Interviewer: The target is an interleukin-8-like protein from hummingbirds (Trochilidae): MSPHLRLLLLLLAAALCQGAGELRCRCLQTVSEVIPPRRLARLELVPEGPHCAVPEVIATTKRGQTICLSPAAPWVKLMVSRVLSSPRKQL

The starting nanobody, numbered sequentially, is: QVQLVESGGGVVQPGRSLRLSCAASGSSFSPLEMGWYRQAPGKQRELVASIITIISEINYADSVKGRFTISRDNSKNTMYLQMNSLKPEDTAVYYCYAVVRTRVGYGDYEEYDYWGQGTQVTVSS

Co-folded model of the target and the binder:
């Protein structure tokens, strides 16, 4: 096995490890426009981790549509902050 | 399961500094929120500082703003509280906590998973 082939395979393996982590993210795009909270049925908060290097805020509307919300949007930050400071975060 | 272990408490003179650490022992750890509460004798626990990791927001109690700094090292699963300009009224047992998972809907759900054992901080001359 040539030294050049070995180096190339190591570089490809490193690239695939990075891509594999990001391939497990549930959100490909996020929405920043305001959605009234009363139209949302469920909010799932997913922190960064081995599966996805970015945090994810995943909303389900009352009509069953799944929408990924931007964690950087001010209205999303307010909503998340209220949820996490609430004495009730029930399943 | 995750255990939270505080360290860095002690006895110091007013105006000095301490740094508290909260390490998660066990498996990998990805909290939604981490923070510190404190409880002085005969008083209710009060929130000191928190990090809401998923929105990158940090909150402080008014009594510690400008003096205390919370931070986190994700690679070590460790949270820190740098306490500068300590005052006698900062004397308390300091507890770290973590919220690991939450899902909310119309019937909001709370999962407040882990607390440390506490570390004593005493500020006296």
């Amino acid at each position: 096995m040539s030294p050049h082939l070995r180096l190339l395979l190591l570089l490809l393996a490193a690239a695939l490890c990075q891509g594999a982590g990001e391939l497990r993210c549930r959100c490909l795009q996020t929405v920043s426009e305001v959605i009234p909270p009363r139209r949302l049925a469920r909010l799932e908060l997913v922190p960064e981790g081995p599966h996805c290097a970015v945090p994810e805020v995943i909303a389900t509307t009352k009509r069953g549509q799944t929408i990924c919300l931007s964690p950087a949007a001010p209205w999303v930050k307010l909503m998340v902050s209220r949820v996490l400071s609430s004495p009730r975060k029930q399943l | 399961q995750v255990q939270l272990v505080e360290s860095g408490g002690g006895v110091v003179q007013p105006g000095r500094s301490l740094r508290l650490s909260c390490a998660a022992s066990g498996s990998s750890f990805s909290p939604l929120e981490m923070g510190w509460y404190r409880q002085a004798p005969g008083k209710q626990r009060e929130l000191v500082a928190s990090i809401i990791t998923i929105i990158s927001e940090i909150n402080y109690a008014d009594s510690v703003k400008g003096r205390f700094t919370i931070s986190r090292d994700n690679s070590k699963n460790t949270m820190y509280l740098q306490m500068n300009s300590l005052k006698p009224e900062d004397t308390a047992v300091y507890y770290c906590y973590a919220v690991v998972r939450t899902r909310v809907g119309y019937g909001d759900y709370e999962e407040y998973d882990y607390w440390g054992q506490g570390t004593q901080v005493t500020v006296s001359s």

Designer: Every structure and binding effect here is a computed judgment of the interface, not a measurement.

Interviewer: With Y106H and D108S, does the binder still hold onto the target as well?

Designer: No, it is predicted to hold less well, with no reliable pose. Binder Tyr106 lies against target Ala41 and Lys62, while Asp108 has no steady partner. The smaller histidine may cover that patch poorly.

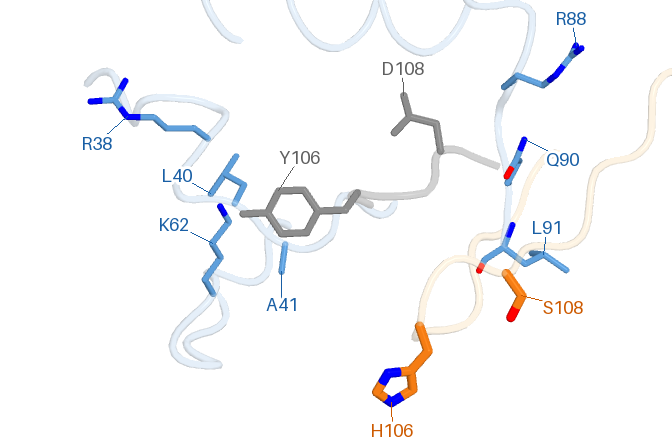
Y106H and D108S on the starting pose near target Ala41 and Lys62, with old side chains gray, new ones orange and target residues blue. Dashes in these pictures mark polar contacts in a single prediction; the discussion ignores those that don't recur across predictions.

Interviewer: Which direction does binding move with P31Y and R103G?

Designer: Downward in the prediction, and the placement becomes uncertain. Binder Pro31 only grazes target Pro47. Binder Arg103 rests against target Arg42, so glycine removes a charge repulsion, but also packing. Both mutations could loosen their loops.

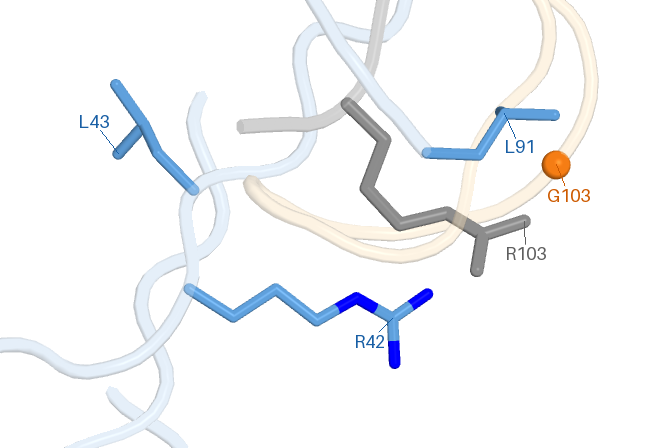
R103G on the starting pose, near target Arg42 and Leu43.

Interviewer: After I55F and E111P, does the binder attach better?

Designer: No, it is expected to attach less well, and no clear pose emerges. Binder Ile55 sits against Lys77 and Val80 on the target's helix, where a ring may be too bulky. Binder Glu111 has no stable contact, but proline could distort CDR3.

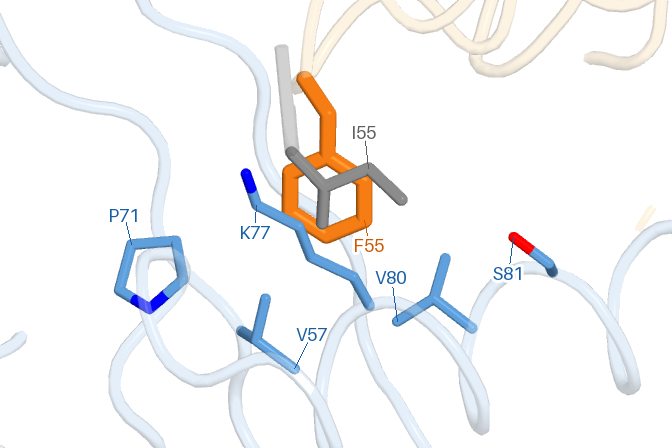
I55F near target Lys77 and Val80.

Interviewer: Does the L32M, D108N variant keep its hold?

Designer: Its predicted hold is weaker, without a dependable pose. Binder Leu32 in CDR1 nestles against target Leu45 and Pro47, and flexible methionine may fit them less snugly. Binder Asp108 has no lasting contact to lose.

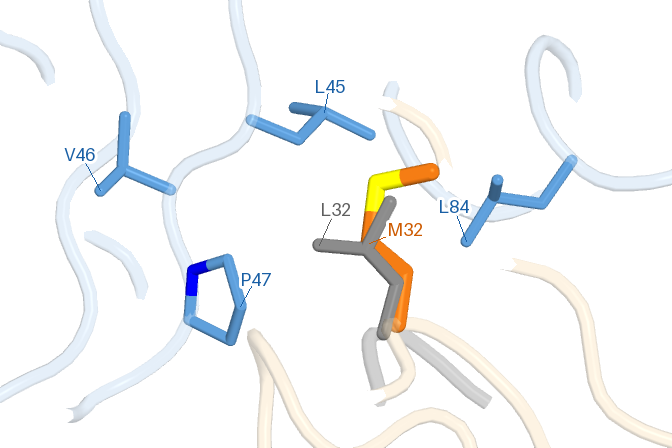
L32M near target Leu45 and Pro47.

Interviewer: Which way does binding go with L32W and E110A?

Designer: Down, by the prediction, with the pose unresolved. Tryptophan may crowd the target's Leu45 and Pro47, though the loss of binder Glu110, which has no steady contact, could matter too.

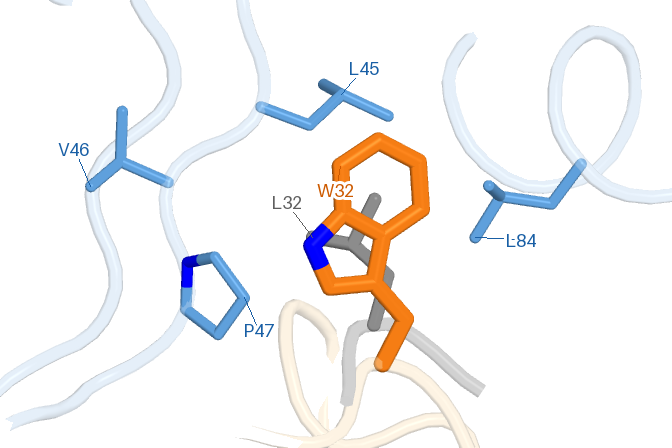
L32W near target Leu45 and Pro47.

Interviewer: Do I54D and G107Q improve attachment?

Designer: No, modelled attachment falls, and no convincing pose remains. Binder Ile54 in CDR2 touches target Leu45 and Pro55, a nonpolar surface that probably suits a charge poorly. Binder Gly107 has no regular partner.

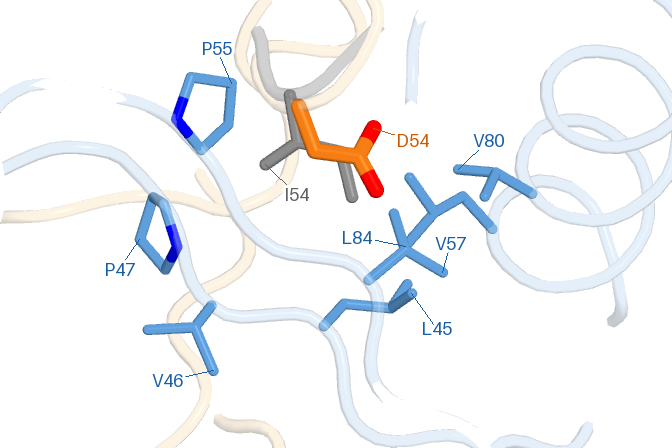
I54D on the starting pose, near target Leu45 and Pro55.

Interviewer: Does the binder hold as well with P31D and I54E?

Designer: No, it is predicted to hold less well, again without a settled position. Binder Pro31 has little contact to lose, while position 54 once more brings an acid to that greasy patch, where shedding water would be costly.

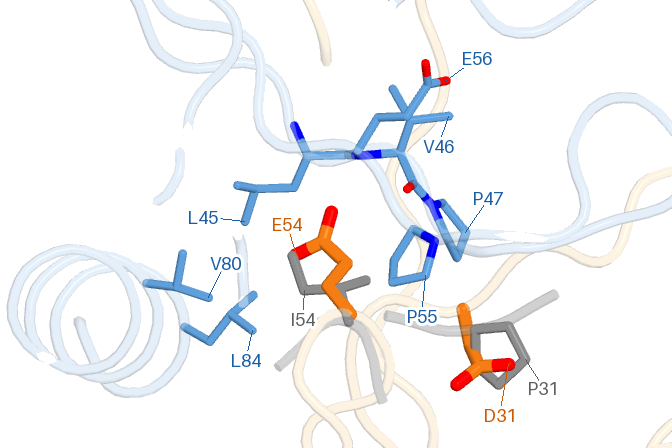
P31D and I54E on the starting pose, near target Leu45, Pro47 and Pro55.

Interviewer: Where do E57S and D108G take binding?

Designer: Downward, computationally, with no trustworthy pose. Binder Glu57 lies against target Lys77, and serine gives up both reach and complementary charge. Glycine at the binder's otherwise unengaged position 108 may also loosen CDR3.

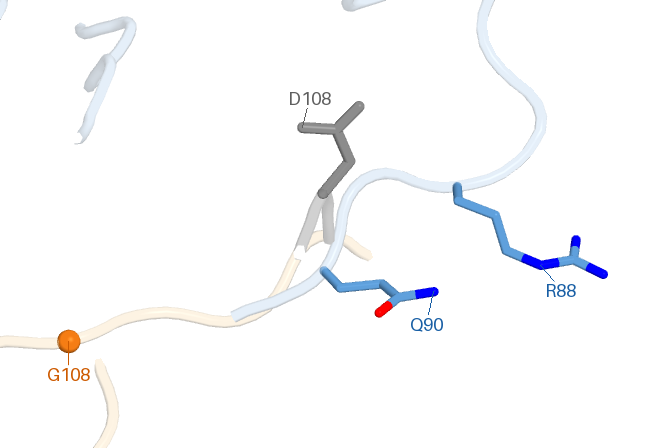
D108G on the starting pose, near target Arg88 and Gln90.

Interviewer: After I54V and I55V, does it attach better?

Designer: Yes, it is predicted to attach far better, and this design becomes the template. Binder Val54 keeps target Pro55 but leaves Leu45. Binder Val55 keeps target Lys77 and Val80, adding Pro71 and a backbone hydrogen bond to Lys77.

The pose shifts: binder Glu33 meets target Leu84 and forms a salt bridge with Lys89, which binder Tyr37 also touches. Binder Thr102 loses its packing, and Arg103 escapes the repulsion from target Arg42. Shorter nonpolar side chains may allow better seating, though neither valine can be credited alone.

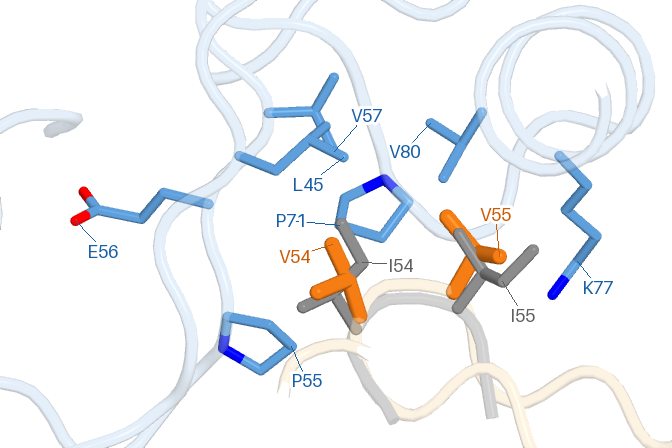
I54V and I55V near target Pro55, Pro71, Lys77 and Val80.

Interviewer: Does adding S56D and R101Y preserve that hold?

Designer: No, the predicted hold weakens. Binder residue 56 just brushes target Lys77 either way. Binder Arg101, despite nearby target Arg26, makes a salt bridge with Glu44, hydrogen-bonds to the Leu45 backbone and lies along Val46 and Pro47. Tyrosine keeps only packing and a hydrogen bond with Glu44. The shifted pose gains contacts along that strand but loses some at target Arg88 and Lys89, apparently a poor trade.

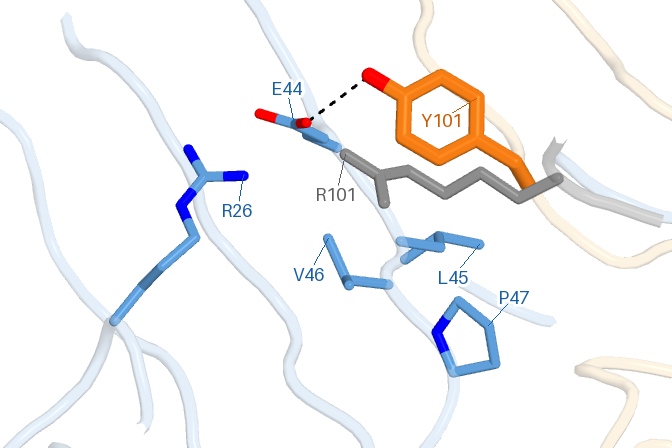
R101Y near target Arg26, Glu44 and Leu45.

Interviewer: Which direction does binding move with L32F and Y97M?

Designer: Sharply downward in the prediction, leaving no reliable pose. The template's Leu32 fits against target Leu45 and Pro47, and its Tyr97 against target Lys89. Changing both shapes may unsettle both patches.

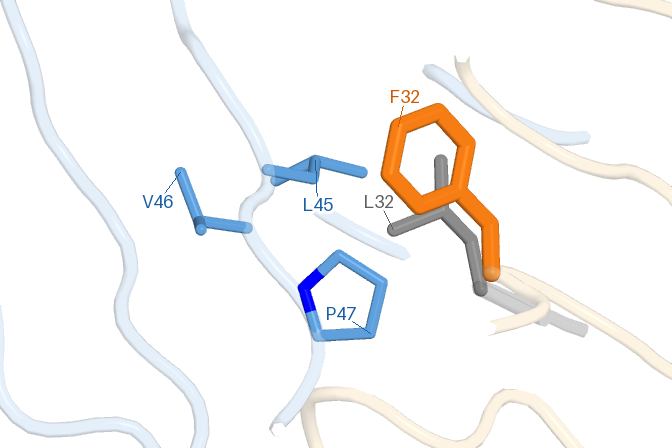
L32F near target Leu45 and Pro47.

Interviewer: Is attachment better after L32Y and Y97H?

Designer: No, it is expected to be far worse. Binder Tyr32 leaves target Leu45 and Pro47 for Leu84, and His97 finds no steady partner. As the binder shifts, its Glu33 and Tyr37 lose target Lys89, and new contacts at Pro47 and Glu48 seemingly cannot compensate.

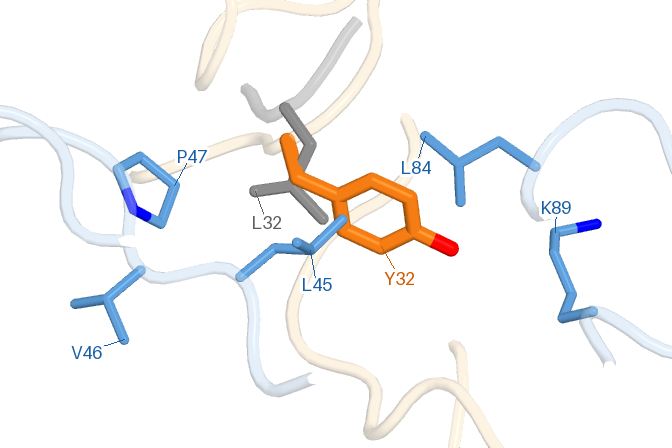
L32Y near target Leu45, Pro47 and Leu84.

Interviewer: Does the S30T, Y97F variant hold as well as the template?

Designer: No, its computed hold is much weaker. Binder Thr30 still touches target Pro47 but lacks serine's hydrogen bond to the Glu48 backbone. Binder Phe97 loses target Lys89, and the shifted pose breaks salt bridges to Arg88 and Lys89. Even a methyl added and a hydroxyl removed can apparently unseat the binder.

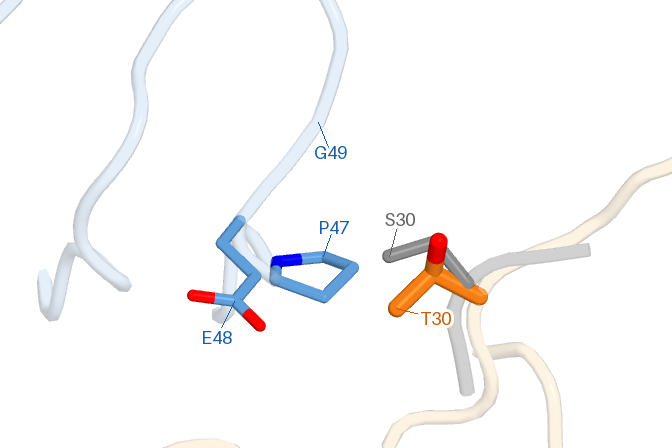
S30T near target Pro47 and Glu48.

Interviewer: Which way do V55N and D113E move binding?

Designer: Far down, as modelled, with the placement uncertain. Polar asparagine probably suits target Pro71 and Val80 less well than valine. Binder Asp113 forms a salt bridge with target Arg88, and glutamate keeps the charge but changes the reach.

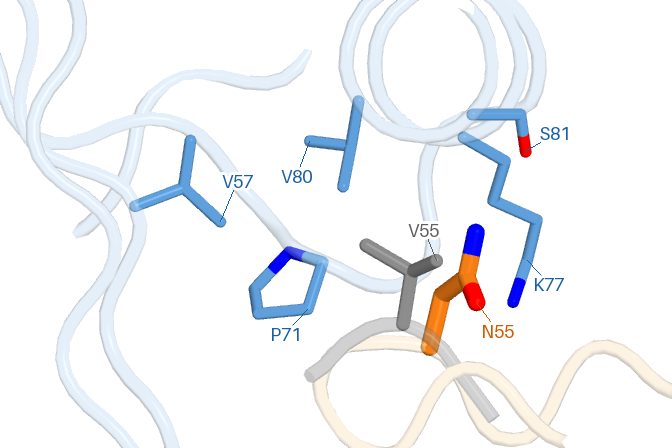
V55N on the template's pose, near target Pro71, Lys77 and Val80.

Interviewer: Do I52M and Y97D make it attach better?

Designer: No, predicted attachment is far poorer, with no clear pose. Binder Ile52 rests on target Ser81 and Leu84, where methionine may fit loosely. Aspartate at binder position 97 could complement target Lys89 in charge, but sacrifices the ring that lies against it.

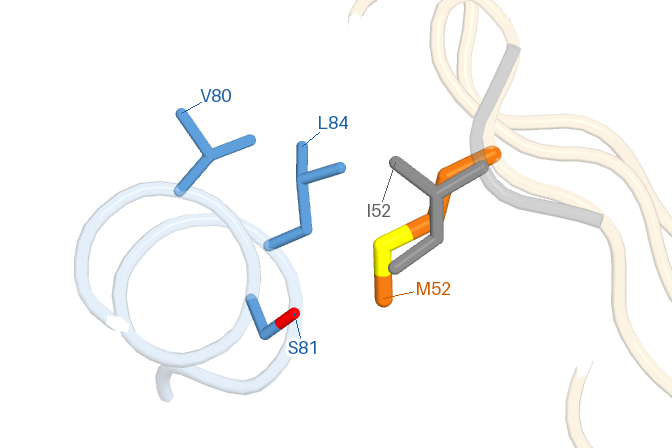
I52M near target Ser81 and Leu84.

Interviewer: Does the hold survive Y97W and D113E?

Designer: It is predicted to weaken. Binder Trp97 loses target Lys89, and Glu113 loses Arg88. In the shifted pose binder Val54 gains target Pro47, but Glu33 and Tyr37 lose Lys89. Keeping an aromatic ring and a negative charge seems insufficient when their shapes change.

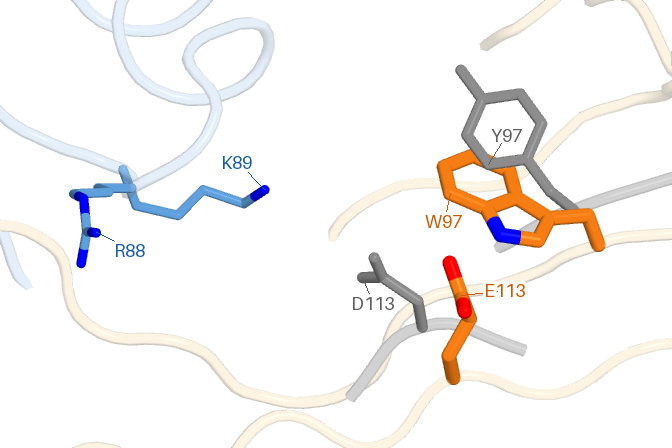
Y97W and D113E near target Arg88 and Lys89.

Interviewer: Where does binding go with L32N and Y97F?

Designer: Steeply down in the prediction, without a dependable pose. Asparagine offers a polar group to the target's nonpolar Leu45 and Pro47, and binder residue 97, beside target Lys89, again loses its hydroxyl. Either could be responsible.

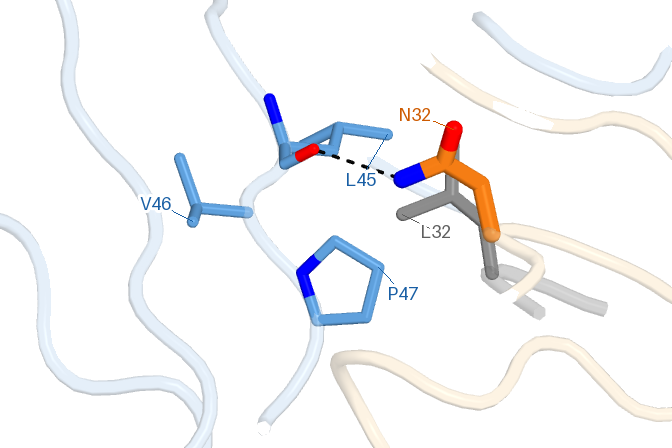
L32N near target Leu45 and Pro47.

Interviewer: After S56V and E57D, does it attach better?

Designer: No, it is expected to attach much less well, and the pose is unresolved. Binder Ser56 only skims target Lys77, but the template's Glu57 forms a salt bridge with it. Aspartate may fall short, or valine may strain the loop.

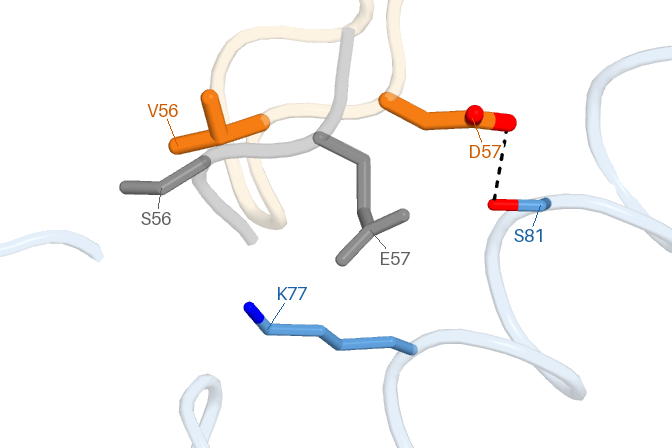
S56V and E57D near target Lys77 and Ser81.

Interviewer: With E33L and E111L, does it hold as well as before?

Designer: Yes, and it is predicted to hold even better, so both mutations are kept. Binder Leu33 stays against target Leu84 but gives up the salt bridge to Lys89. Binder Leu111 trades a salt bridge with target Arg88 for glancing contacts. Binder Leu32 now reaches target Leu84 too, while Tyr37 and Tyr97 move from target Lys89 to Pro87. Better nonpolar cover around Leu84 may outweigh the lost charge pairs, though the mutations' effects cannot be separated.

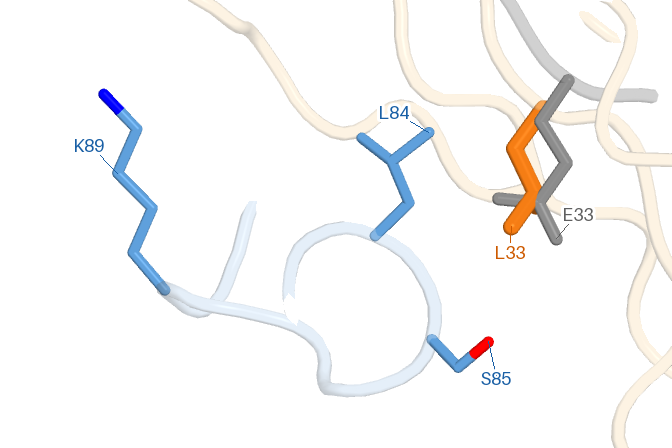
E33L near target Leu84, Ser85 and Lys89.

Interviewer: Which design is best overall?

Designer: The one carrying E33L, I54V, I55V and E111L. Its predicted binding is far better than the start's, with moderate confidence in the interface: QVQLVESGGGVVQPGRSLRLSCAASGSSFSPLLMGWYRQAPGKQRELVASIITVVSEINYADSVKGRFTISRDNSKNTMYLQMNSLKPEDTAVYYCYAVVRTRVGYGDYELYDYWGQGTQVTVSS

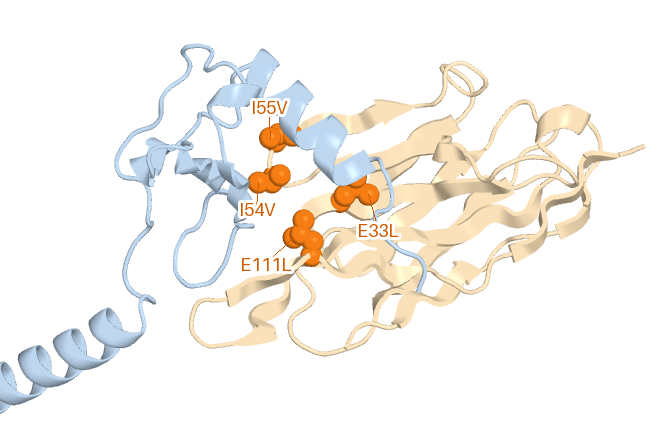
The final complex, with the target pale blue, the binder pale orange and the changed side chains as orange spheres.

Interviewer: What does this target want from a binder?

Designer: The predictions favor compact nonpolar side chains: binder Leu32 and Leu33 together covering target Leu45, Pro47 and Leu84, Ile52 at Ser81, Val54 at Pro55, and Val55 at Pro71, Lys77 and Val80. Around these, they favor salt bridges from binder Glu57 to target Lys77 and from binder Arg101 to target Glu44. Binder Tyr37, Tyr97 and Trp115 lie against target Pro87, and binder Asp113 hydrogen-bonds to the target's Arg88 backbone, while salt bridges to Arg88 and Lys89 appear dispensable.

They disfavor acids at binder position 54, bulky or polar residues at 32 and 55, and replacing Tyr97 or changing the reach of Glu57 and Asp113. Since the mutations all come in pairs, each of these preferences is an inference.